# Nanobody mutations against an anti-sigma factor antagonist

The target is an anti-sigma factor antagonist from an Acidobacteriota bacterium, and the sequence may be one domain of it. The site is a surface of helices and loops that mixes hydrophobic, polar and charged side chains.

Target sequence: MMQLEIGEKADVRIVRVKEAKLTYPNLSAFFAEVRQLVEGGTRKLLIDLSAVTYIDSASIGCLMDIYRLMQDRGGAVKLAGVQPRVETMISMTGVHKLIDLHREEGTALEAFGPAGGGKKKGKADA

Starting nanobody (VHH): QVQLVETGGGLVQPGGSLKLSCAASGSTSRIIAWGWYRQAPGKQRELVATMFYDGSFFSEDSVKGRFTISRDNAKNTVYLQMNSLKPEDTAVYYCNAVPLGSLGFGYWGQGTQVTVSS

Modelled complex:
């Protein structure tokens, strides 16, 4: 039921949610897959939500648990492709204070690097 | 540990209304998200509406305009006002509550039956 694509760039494991809704009960398959990757040694986890337009209360719990699992192992989790509506939903819970949200995958990948610095783009890309 | 008790279900005619309640007790952890879900016979449990800590909320398209989620923080209770009920709304309705720092999918109630039948 839940369509996921698993990939990797450098040492970052990428889980791409290929569904418009990240909601219970489909969420169970997503969470099980992520737990397996973390248990298997993943230390840098990127969750790509670019297809996701809708989340629910259970998904907030899931994201917090993933954060805890990664933190316990000295790793990090970041969200990429977060659409404005979903960004708003997550931000209203305060979870964005624990888990970085990025509109684009490239920005998220750069954030795993040293200091998140890299080449300056001129932040006024208006 | 959080315990959730749903009330307010029952038998109602099409076009009727019901108001469901879900009271949380136990742990004092701040609840940062609430959800109402339903499970019709032979189907998987599905999302109906979600409310976040700041009071913002969203409803599924199938119930948008008919169902409204609300809460009373002093009573640690969330509600689902269901109007213009249709036979396809017949289901067991479950409350989900997600405290800060919760594990898994948060906590679930045992459900309350809503039957819309002529």
């Amino acid at each position: 039921m839940m369509q996921l694509e698993i990939g990797e760039k450098a040492d970052v494991r990428i889980v791409r949610v290929k569904e418009a809704k990240l909601t219970y009960p489909n969420l169970s398959a997503f969470f099980a897959e992520v737990r397996q990757l973390v248990e298997g040694g993943t230390r840098k986890l990127l969750i790509d939500l670019s297809a996701v337009t809708y989340i629910d209360s259970a998904s907030i719990g899931c994201l917090m648990d993933i954060y805890r699992l990664m933190q316990d192992r000295g790793g990090a989790v970041k969200l990429a492709g977060v659409q404005p509506r979903v960004e708003t939903m997550i931000s209203m819970t305060g979870v964005h204070k624990l888990i970085d949200l990025h509109r684009e995958e490239g920005t998220a990948l750069e954030a795993f690097g040293p200091a998140g610095g890299g080449k300056k783009k001129g932040k006024a890309d208006a | 540990q959080v315990q959730l008790v749903e009330t307010g279900g029952g038998l109602v005619q099409p076009g009727g209304s019901l108001k469901l309640s879900c009271a949380a007790s136990g742990s004092t952890s701040r609840i940062i998200a609430w959800g109402w879900y339903r499970q019709a016979p032979g189907k998987q449990r599905e999302l109906v509406a979600t409310m976040f800590y700041d009071g913002s909320f969203f409803s599924e398209d199938s119930v948008k305009g008919r169902f409204t989620i609300s809460r009373d923080n002093a009573k640690n209770t969330v509600y689902l006002q269901m109007n213009s009920l249709k036979p396809e709304d017949t289901a067991v309705y479950y409350c989900n509550a997600v405290p800060l720092g919760s594990l898994g999918f948060g906590y679930w109630g045992q459900g309350t039956q809503v039957t819309v039948s002529s």

All structures and outcomes here are computed predictions, and real binding may differ. Numbering is sequential along each chain, with no antibody scheme applied.

In the starting model, the binder's framework Tyr37 hydrogen-bonds to target Asp56, Ser57 and the Ala58 backbone. CDR2 lies against target Met89, Met92 and Thr93, while CDR3 reaches target Cys62, Asp65 and Arg68. Each variant is made from the running best and compared with it.

## I32E, S59L and S102N

For the I32E/S59L/S102N variant, the predicted strength of binding shrinks sharply. In CDR1, Ile32 rests on target Ile60, Met64 and Thr93, whereas binder Ser59 and Ser102 only graze the surface. The variant cannot be placed reliably on the target. A charge against this largely hydrophobic patch is a plausible cause, though the mutations are not tested separately.

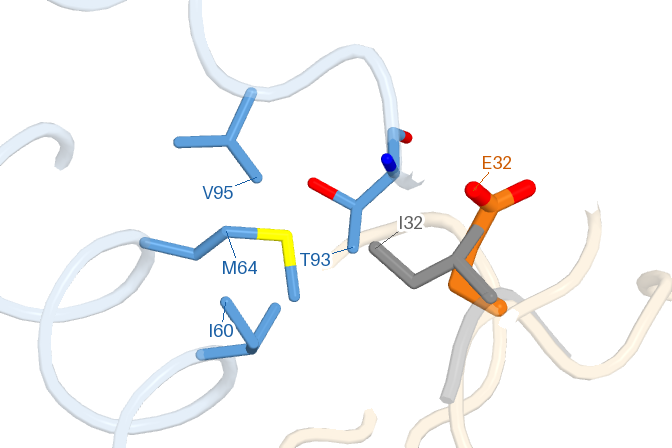
I32E on the earlier pose, with the old side chain gray, the new one orange, and target Ile60, Met64, Thr93 and Val95 blue. Throughout, dashed lines are the polar contacts of just the one model drawn; only those that persist from model to model count as bonds in the text.

## F52W, D54V and F105Y

With F52W, D54V and F105Y introduced, the modelled affinity falls. The pose shifts, and in CDR2 the larger Trp52 keeps target Met89 but trades Met92 and Thr93 for Ile55, Asp56 and Ile60. Binder Val54 touches target Met92, as the aspartate does. In CDR3, Phe105 has a broad seat that includes target Tyr24, Leu27 and Phe31, while Tyr105 meets only target Arg68. Lost hydrophobic packing at either aromatic position may explain the decline.

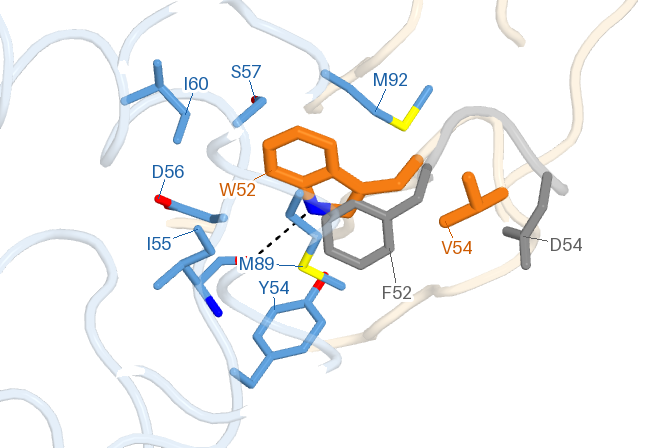
F52W and D54V near target Ile55, Asp56, Met89 and Met92, with the old binder laid onto the new pose.

## F52R and L100I

The takeaway for F52R with L100I is that predicted binding deteriorates severely. Binder Phe52 lies on target Met89, Met92 and Thr93, while Leu100 in CDR3 only brushes target Met64. No dependable complex emerges for the variant. Methionines make good partners for aromatic rings, so the charged arginine seems a likelier cause than the conservative L100I.

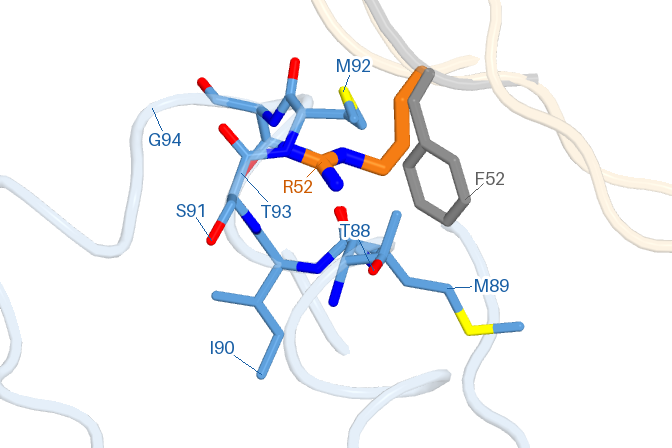
F52R on the earlier pose, beside target Met89, Met92 and Thr93.

## I32T and G106L

When it comes to I32T with G106L, computed binding gets better, and this variant replaces the starting design as the running best. The pose shifts, with binder Thr32 lying on target Met92 and Thr93, away from Ile60 and Met64. In CDR3, Gly106 has no lasting contact, but Leu106 settles against target Ser57 and Ala58. Such small residues plausibly leave room for a leucine to fill, although either mutation could supply the gain.

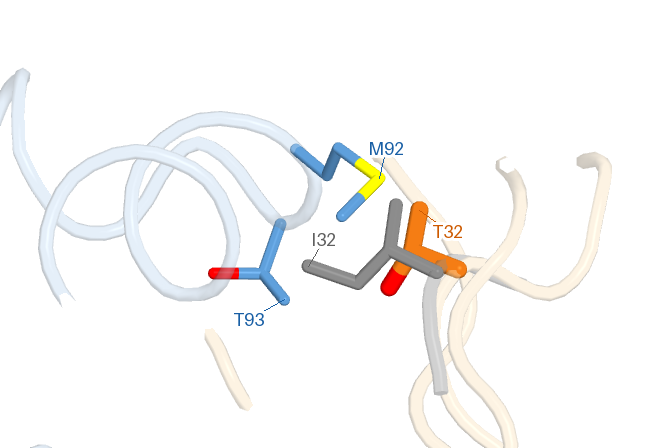
I32T beside target Met92 and Thr93, with the old binder laid onto the new pose.

## A33T and L100R

Owing to A33T and L100R, the modelled complex weakens greatly. In CDR1, Thr33 touches target Ser57 just as alanine does, and binder Arg100 stays marginal, skimming target Met92. Elsewhere, binder Gly35 loses its backbone hydrogen bond to target Ser57, and binder Thr32 and Thr50 let go of target Thr93 and Tyr54, respectively. The branched threonine may crowd a close fit, or the arginine may sit poorly beside methionine.

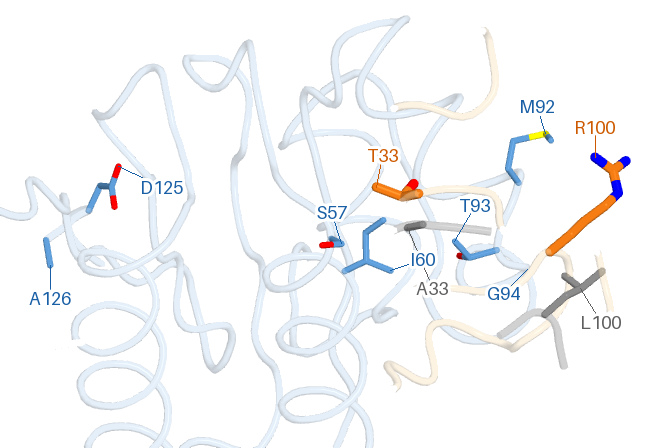
A33T and L100R with target Ser57, Ile60, Met92 and Thr93.

## R30H, G35Q and D54Q

For the R30H/G35Q/D54Q variant, the expected strength of binding drops steeply. In the running best, Arg30 in CDR1 has no stable partner, the binder's Gly35 backbone hydrogen-bonds to target Ser57, and its Asp54 leans on target Met92. The variant's placement is too uncertain to read contacts from. A glutamine may not fit where glycine approaches the target so closely, but the other mutations could contribute.

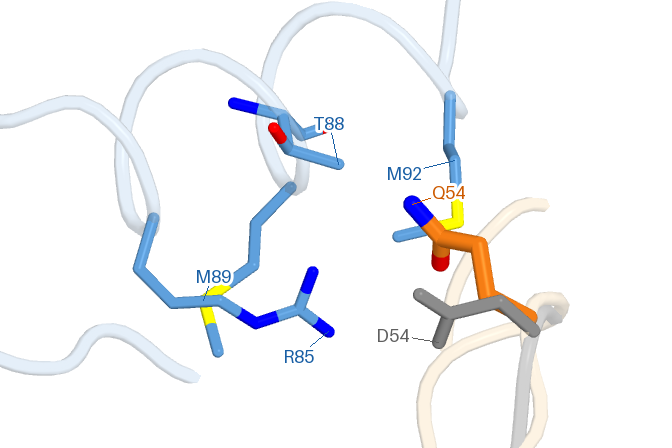
D54Q on the earlier pose, near target Arg85, Thr88, Met89 and Met92.

## G104P

With G104P introduced, the predicted affinity rises, and the mutation joins the running best. Gly104 in CDR3 only skims the target, whereas Pro104 nestles against target Met64 and Val95. Binder Leu106 also gains target Gly61. Backbone hydrogen bonds from binder Phe58 to target Tyr54 and from binder Leu103 to target Arg68 are lost. The proline probably more than compensates by covering a hydrophobic patch and stiffening the loop.

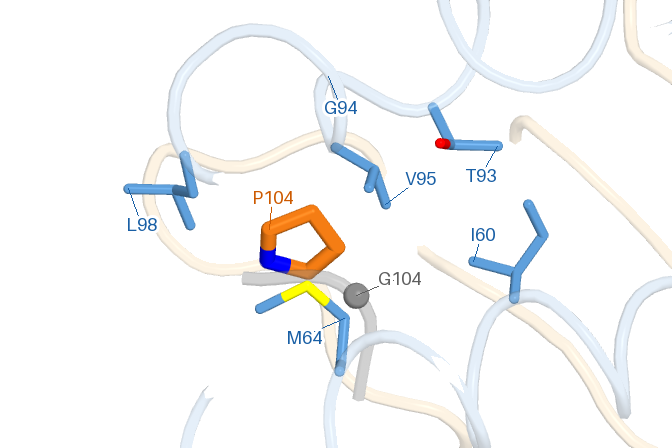
G104P among target Ile60, Met64, Gly94, Val95 and Leu98.

## T28I, S56V and F105R

The takeaway for T28I, S56V and F105R is that modelled binding improves, and all three are carried forward. In CDR2, Ser56 hydrogen-bonds to target Arg85, and Val56 rests against that residue instead, perhaps using the nonpolar stretch of its side chain. Binder Phe105, by now lying on target Arg68, becomes an arginine with no steady partner. Position 28 in CDR1 has none before or after. These contacts do not settle which mutation helps.

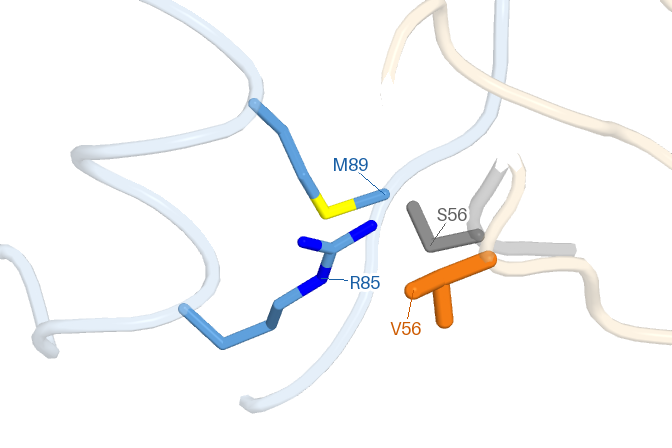
S56V beside target Arg85 and Met89.

## T32I and S102Y

When it comes to T32I with S102Y, predicted binding gets much worse. Binder Ile32 keeps target Thr93 but loses Met92, and Tyr102 in CDR3 grazes target Leu98 just as serine does. CDR2 also loosens: Phe52 leaves target Ile55 and Thr93, and Asp54 loses the salt bridge it makes with target Arg85 in the running best. Added bulk may displace that loop, but it is unclear which mutation is responsible.

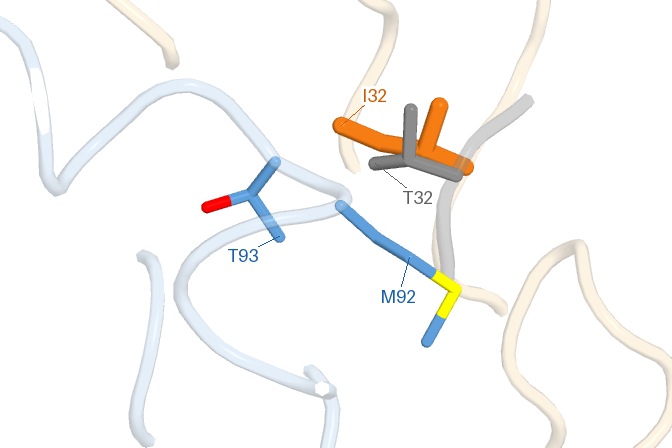
T32I next to target Met92 and Thr93.

## D54Y, F58W and S102M

Owing to D54Y, F58W and S102M, the computed complex weakens drastically. Binder Asp54 pairs with target Arg85, and Phe58 in CDR2 lies against target Lys21 and Tyr54, while binder Ser102 is peripheral. The variant finds no trustworthy pose. Removing the charge pair while adding larger rings to CDR2 plausibly spoils the fit.

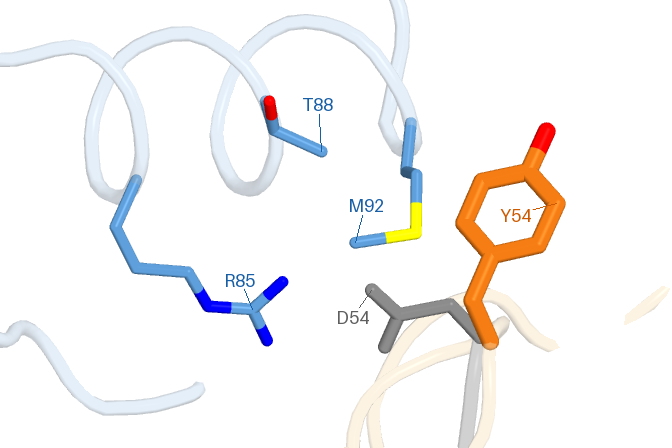
D54Y on the earlier pose, near target Arg85, Thr88 and Met92.

## L106H

For the L106H variant, the predicted strength of binding shrinks. Binder Leu106 covers target Ser57, Ala58 and Gly61, of which histidine keeps only Gly61, adding a hydrogen bond to target Asp65. Binder Asn96 and Val98 gain contacts around target Ser57, but binder Phe52 and Phe58 lose target Thr93 and Lys21, respectively. The new contacts apparently fail to repay the loss of leucine's nonpolar packing.

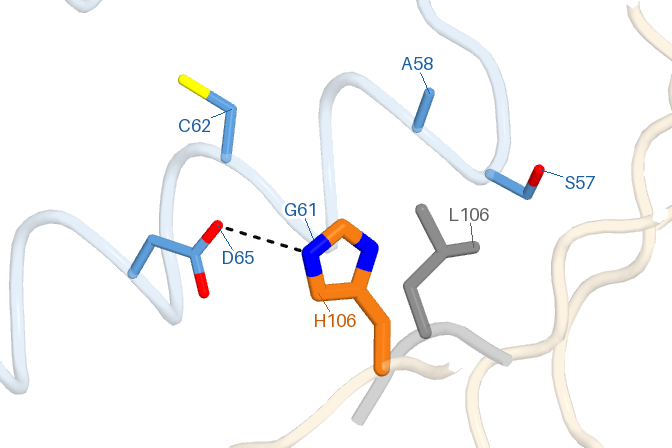
L106H with target Ser57, Ala58, Gly61 and Asp65.

## D54K and L106T

With D54K and L106T introduced, the expected affinity falls a long way. Binder Lys54 keeps neither the salt bridge to target Arg85 nor the contact with Met92, and binder Val56 also leaves that arginine. Binder Thr106 exchanges leucine's packing for hydrogen bonds to the backbone of target Ser57 and Gly61. Charge repulsion and reduced nonpolar coverage may both contribute.

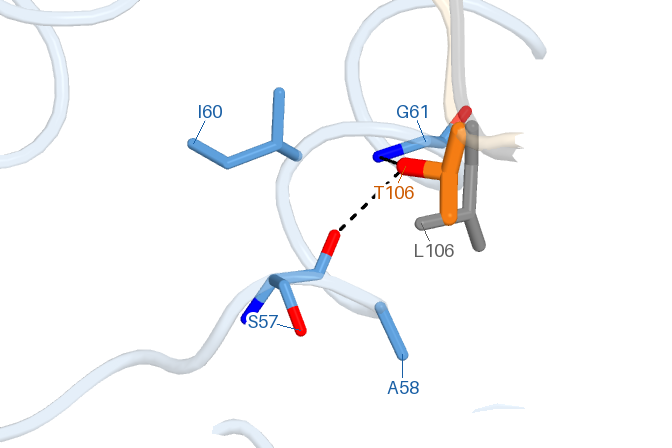
L106T with target Ser57, Ala58, Ile60 and Gly61.

## D54N, V56T and S102E

The takeaway for D54N, V56T and S102E is that computed binding deteriorates greatly. The binder adopts a different pose, with CDR2 leaving target Arg85. Its Asn54 hydrogen-bonds with target Met64, Asp65 and Arg68, and its Thr56 touches target Met64 and Tyr67. Binder Glu102 makes a backbone hydrogen bond to target Tyr54. Changing both partners of target Arg85 may release the original pose, though the added negative charge could matter too.

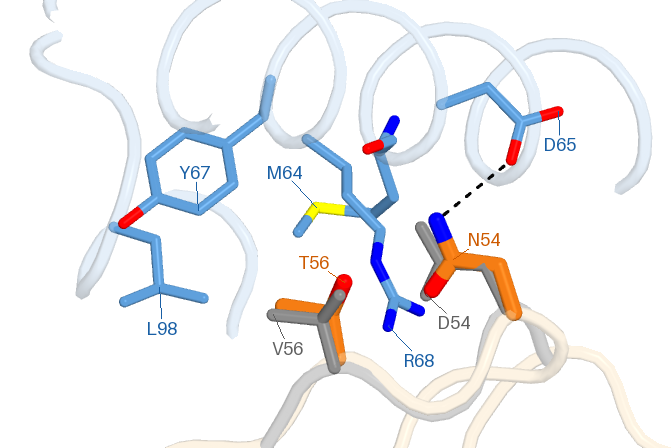
D54N and V56T near target Met64, Asp65, Tyr67 and Arg68, with the old binder laid onto the new pose.

## Y53S

When it comes to Y53S, modelled binding gets far worse. Tyr53 in CDR2 makes only glancing contact with target Met92, yet the serine variant has no reliable placement. The contacts do not explain so large a loss. The ring may support the shape of the loop that presents binder Phe52 and Asp54.

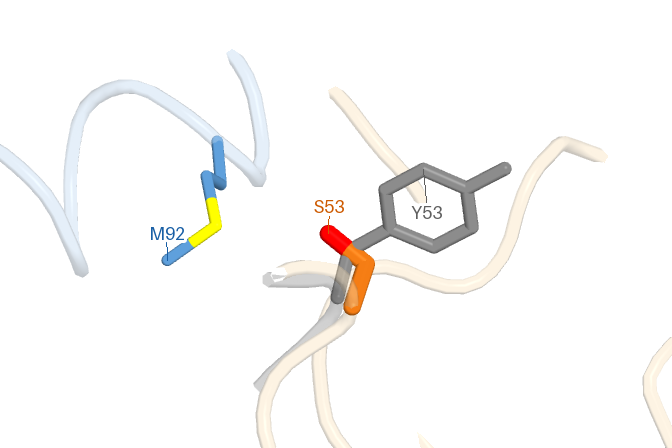
Y53S on the earlier pose, beside target Met92.

## T32I and D54N

With T32I and D54N, the complex is predicted to stay about as strong as before, and the running best is retained. The pose, however, is different. Binder Ile32 lies on target Ser57 and Ile60 in place of Met92 and Thr93. Binder Asn54 again leaves target Arg85 for hydrogen bonds with Met64, Asp65 and Arg68. Both mutations also appear in much poorer variants, so their effects seem to depend on the accompanying changes and the pose.

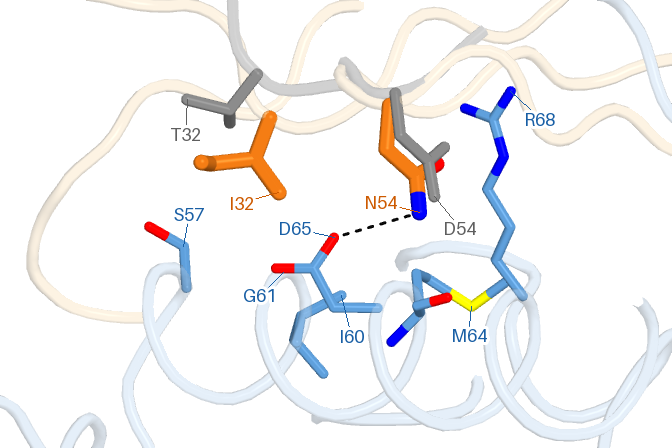
D54N and T32I near target Ser57, Ile60, Met64, Asp65 and Arg68, with the old binder laid onto the new pose.

## D54K

For the D54K variant, the predicted strength of binding shrinks sharply. Binder Asp54 engages target Arg85 and Met92, whereas Lys54, in a different pose, forms a salt bridge with target Asp65 and a backbone hydrogen bond to Arg68. The charge reversal alone is enough for a large loss. Repulsion from target Arg85 probably disfavors the original pose, and the new pairing does not make up for it.

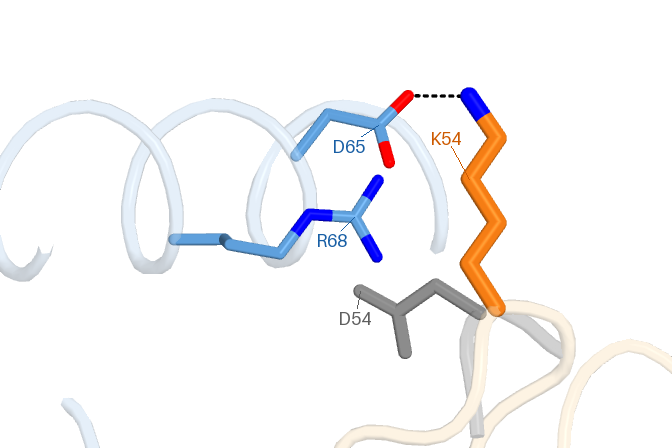
D54K near target Asp65 and Arg68, with the old binder laid onto the new pose.

## The resulting design: T28I, I32T, S56V, G104P, F105R and G106L

The overall best design carries these six mutations. It is predicted to bind far better than the starting nanobody, and its interface is modelled with confidence.

Final sequence: QVQLVETGGGLVQPGGSLKLSCAASGSISRITAWGWYRQAPGKQRELVATMFYDGVFFSEDSVKGRFTISRDNAKNTVYLQMNSLKPEDTAVYYCNAVPLGSLPRLYWGQGTQVTVSS

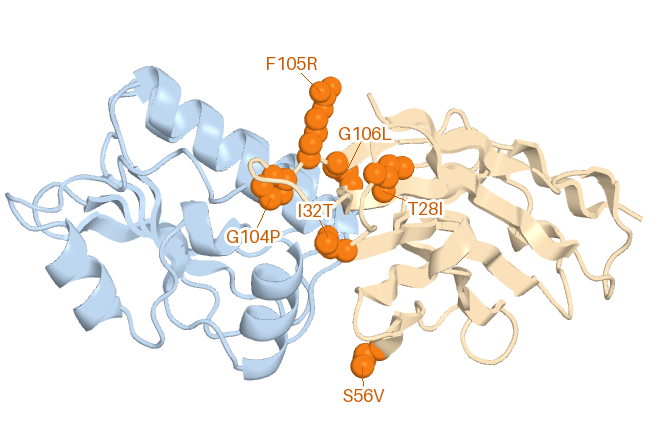
The whole final complex, with the target pale blue, the binder pale orange and the side chains that differ from the start as orange spheres.

## What the predictions favor

The models favor a close polar fit around target Asp56 and Ser57. Binder Tyr37, Thr50, Asn96 and the Gly35 backbone supply hydrogen bonds there, and small residues at binder positions 33 and 35 appear safest. Framework Gln44, Leu47 and Trp108 extend the interface over target Thr23 to Pro25.

Around this center, the predictions favor nonpolar packing: an aromatic Phe52 against target Ile60, Met89 and Met92, a compact Pro104 on target Met64 and Val95, and an aliphatic Leu106 over target Ser57, Ala58 and Gly61. Single mutations support the proline and leucine directly. Binder Thr32 on target Met92 and Thr93, and binder Val56 on target Arg85, are supported only in combination with other changes.

In CDR2, the favored pose pairs an acidic Asp54 with target Arg85, sets Phe58 against target Lys21 and Tyr54, and keeps the binder's Tyr53 despite its slight contact. The predictions argue most directly against lysine at binder position 54, serine at 53 and histidine at 106. Less certainly, they disfavor charges at 32 and 52 and extra bulk at 33 and 35. A new hydrogen bond or salt bridge is not in itself a predicted gain when it costs established packing.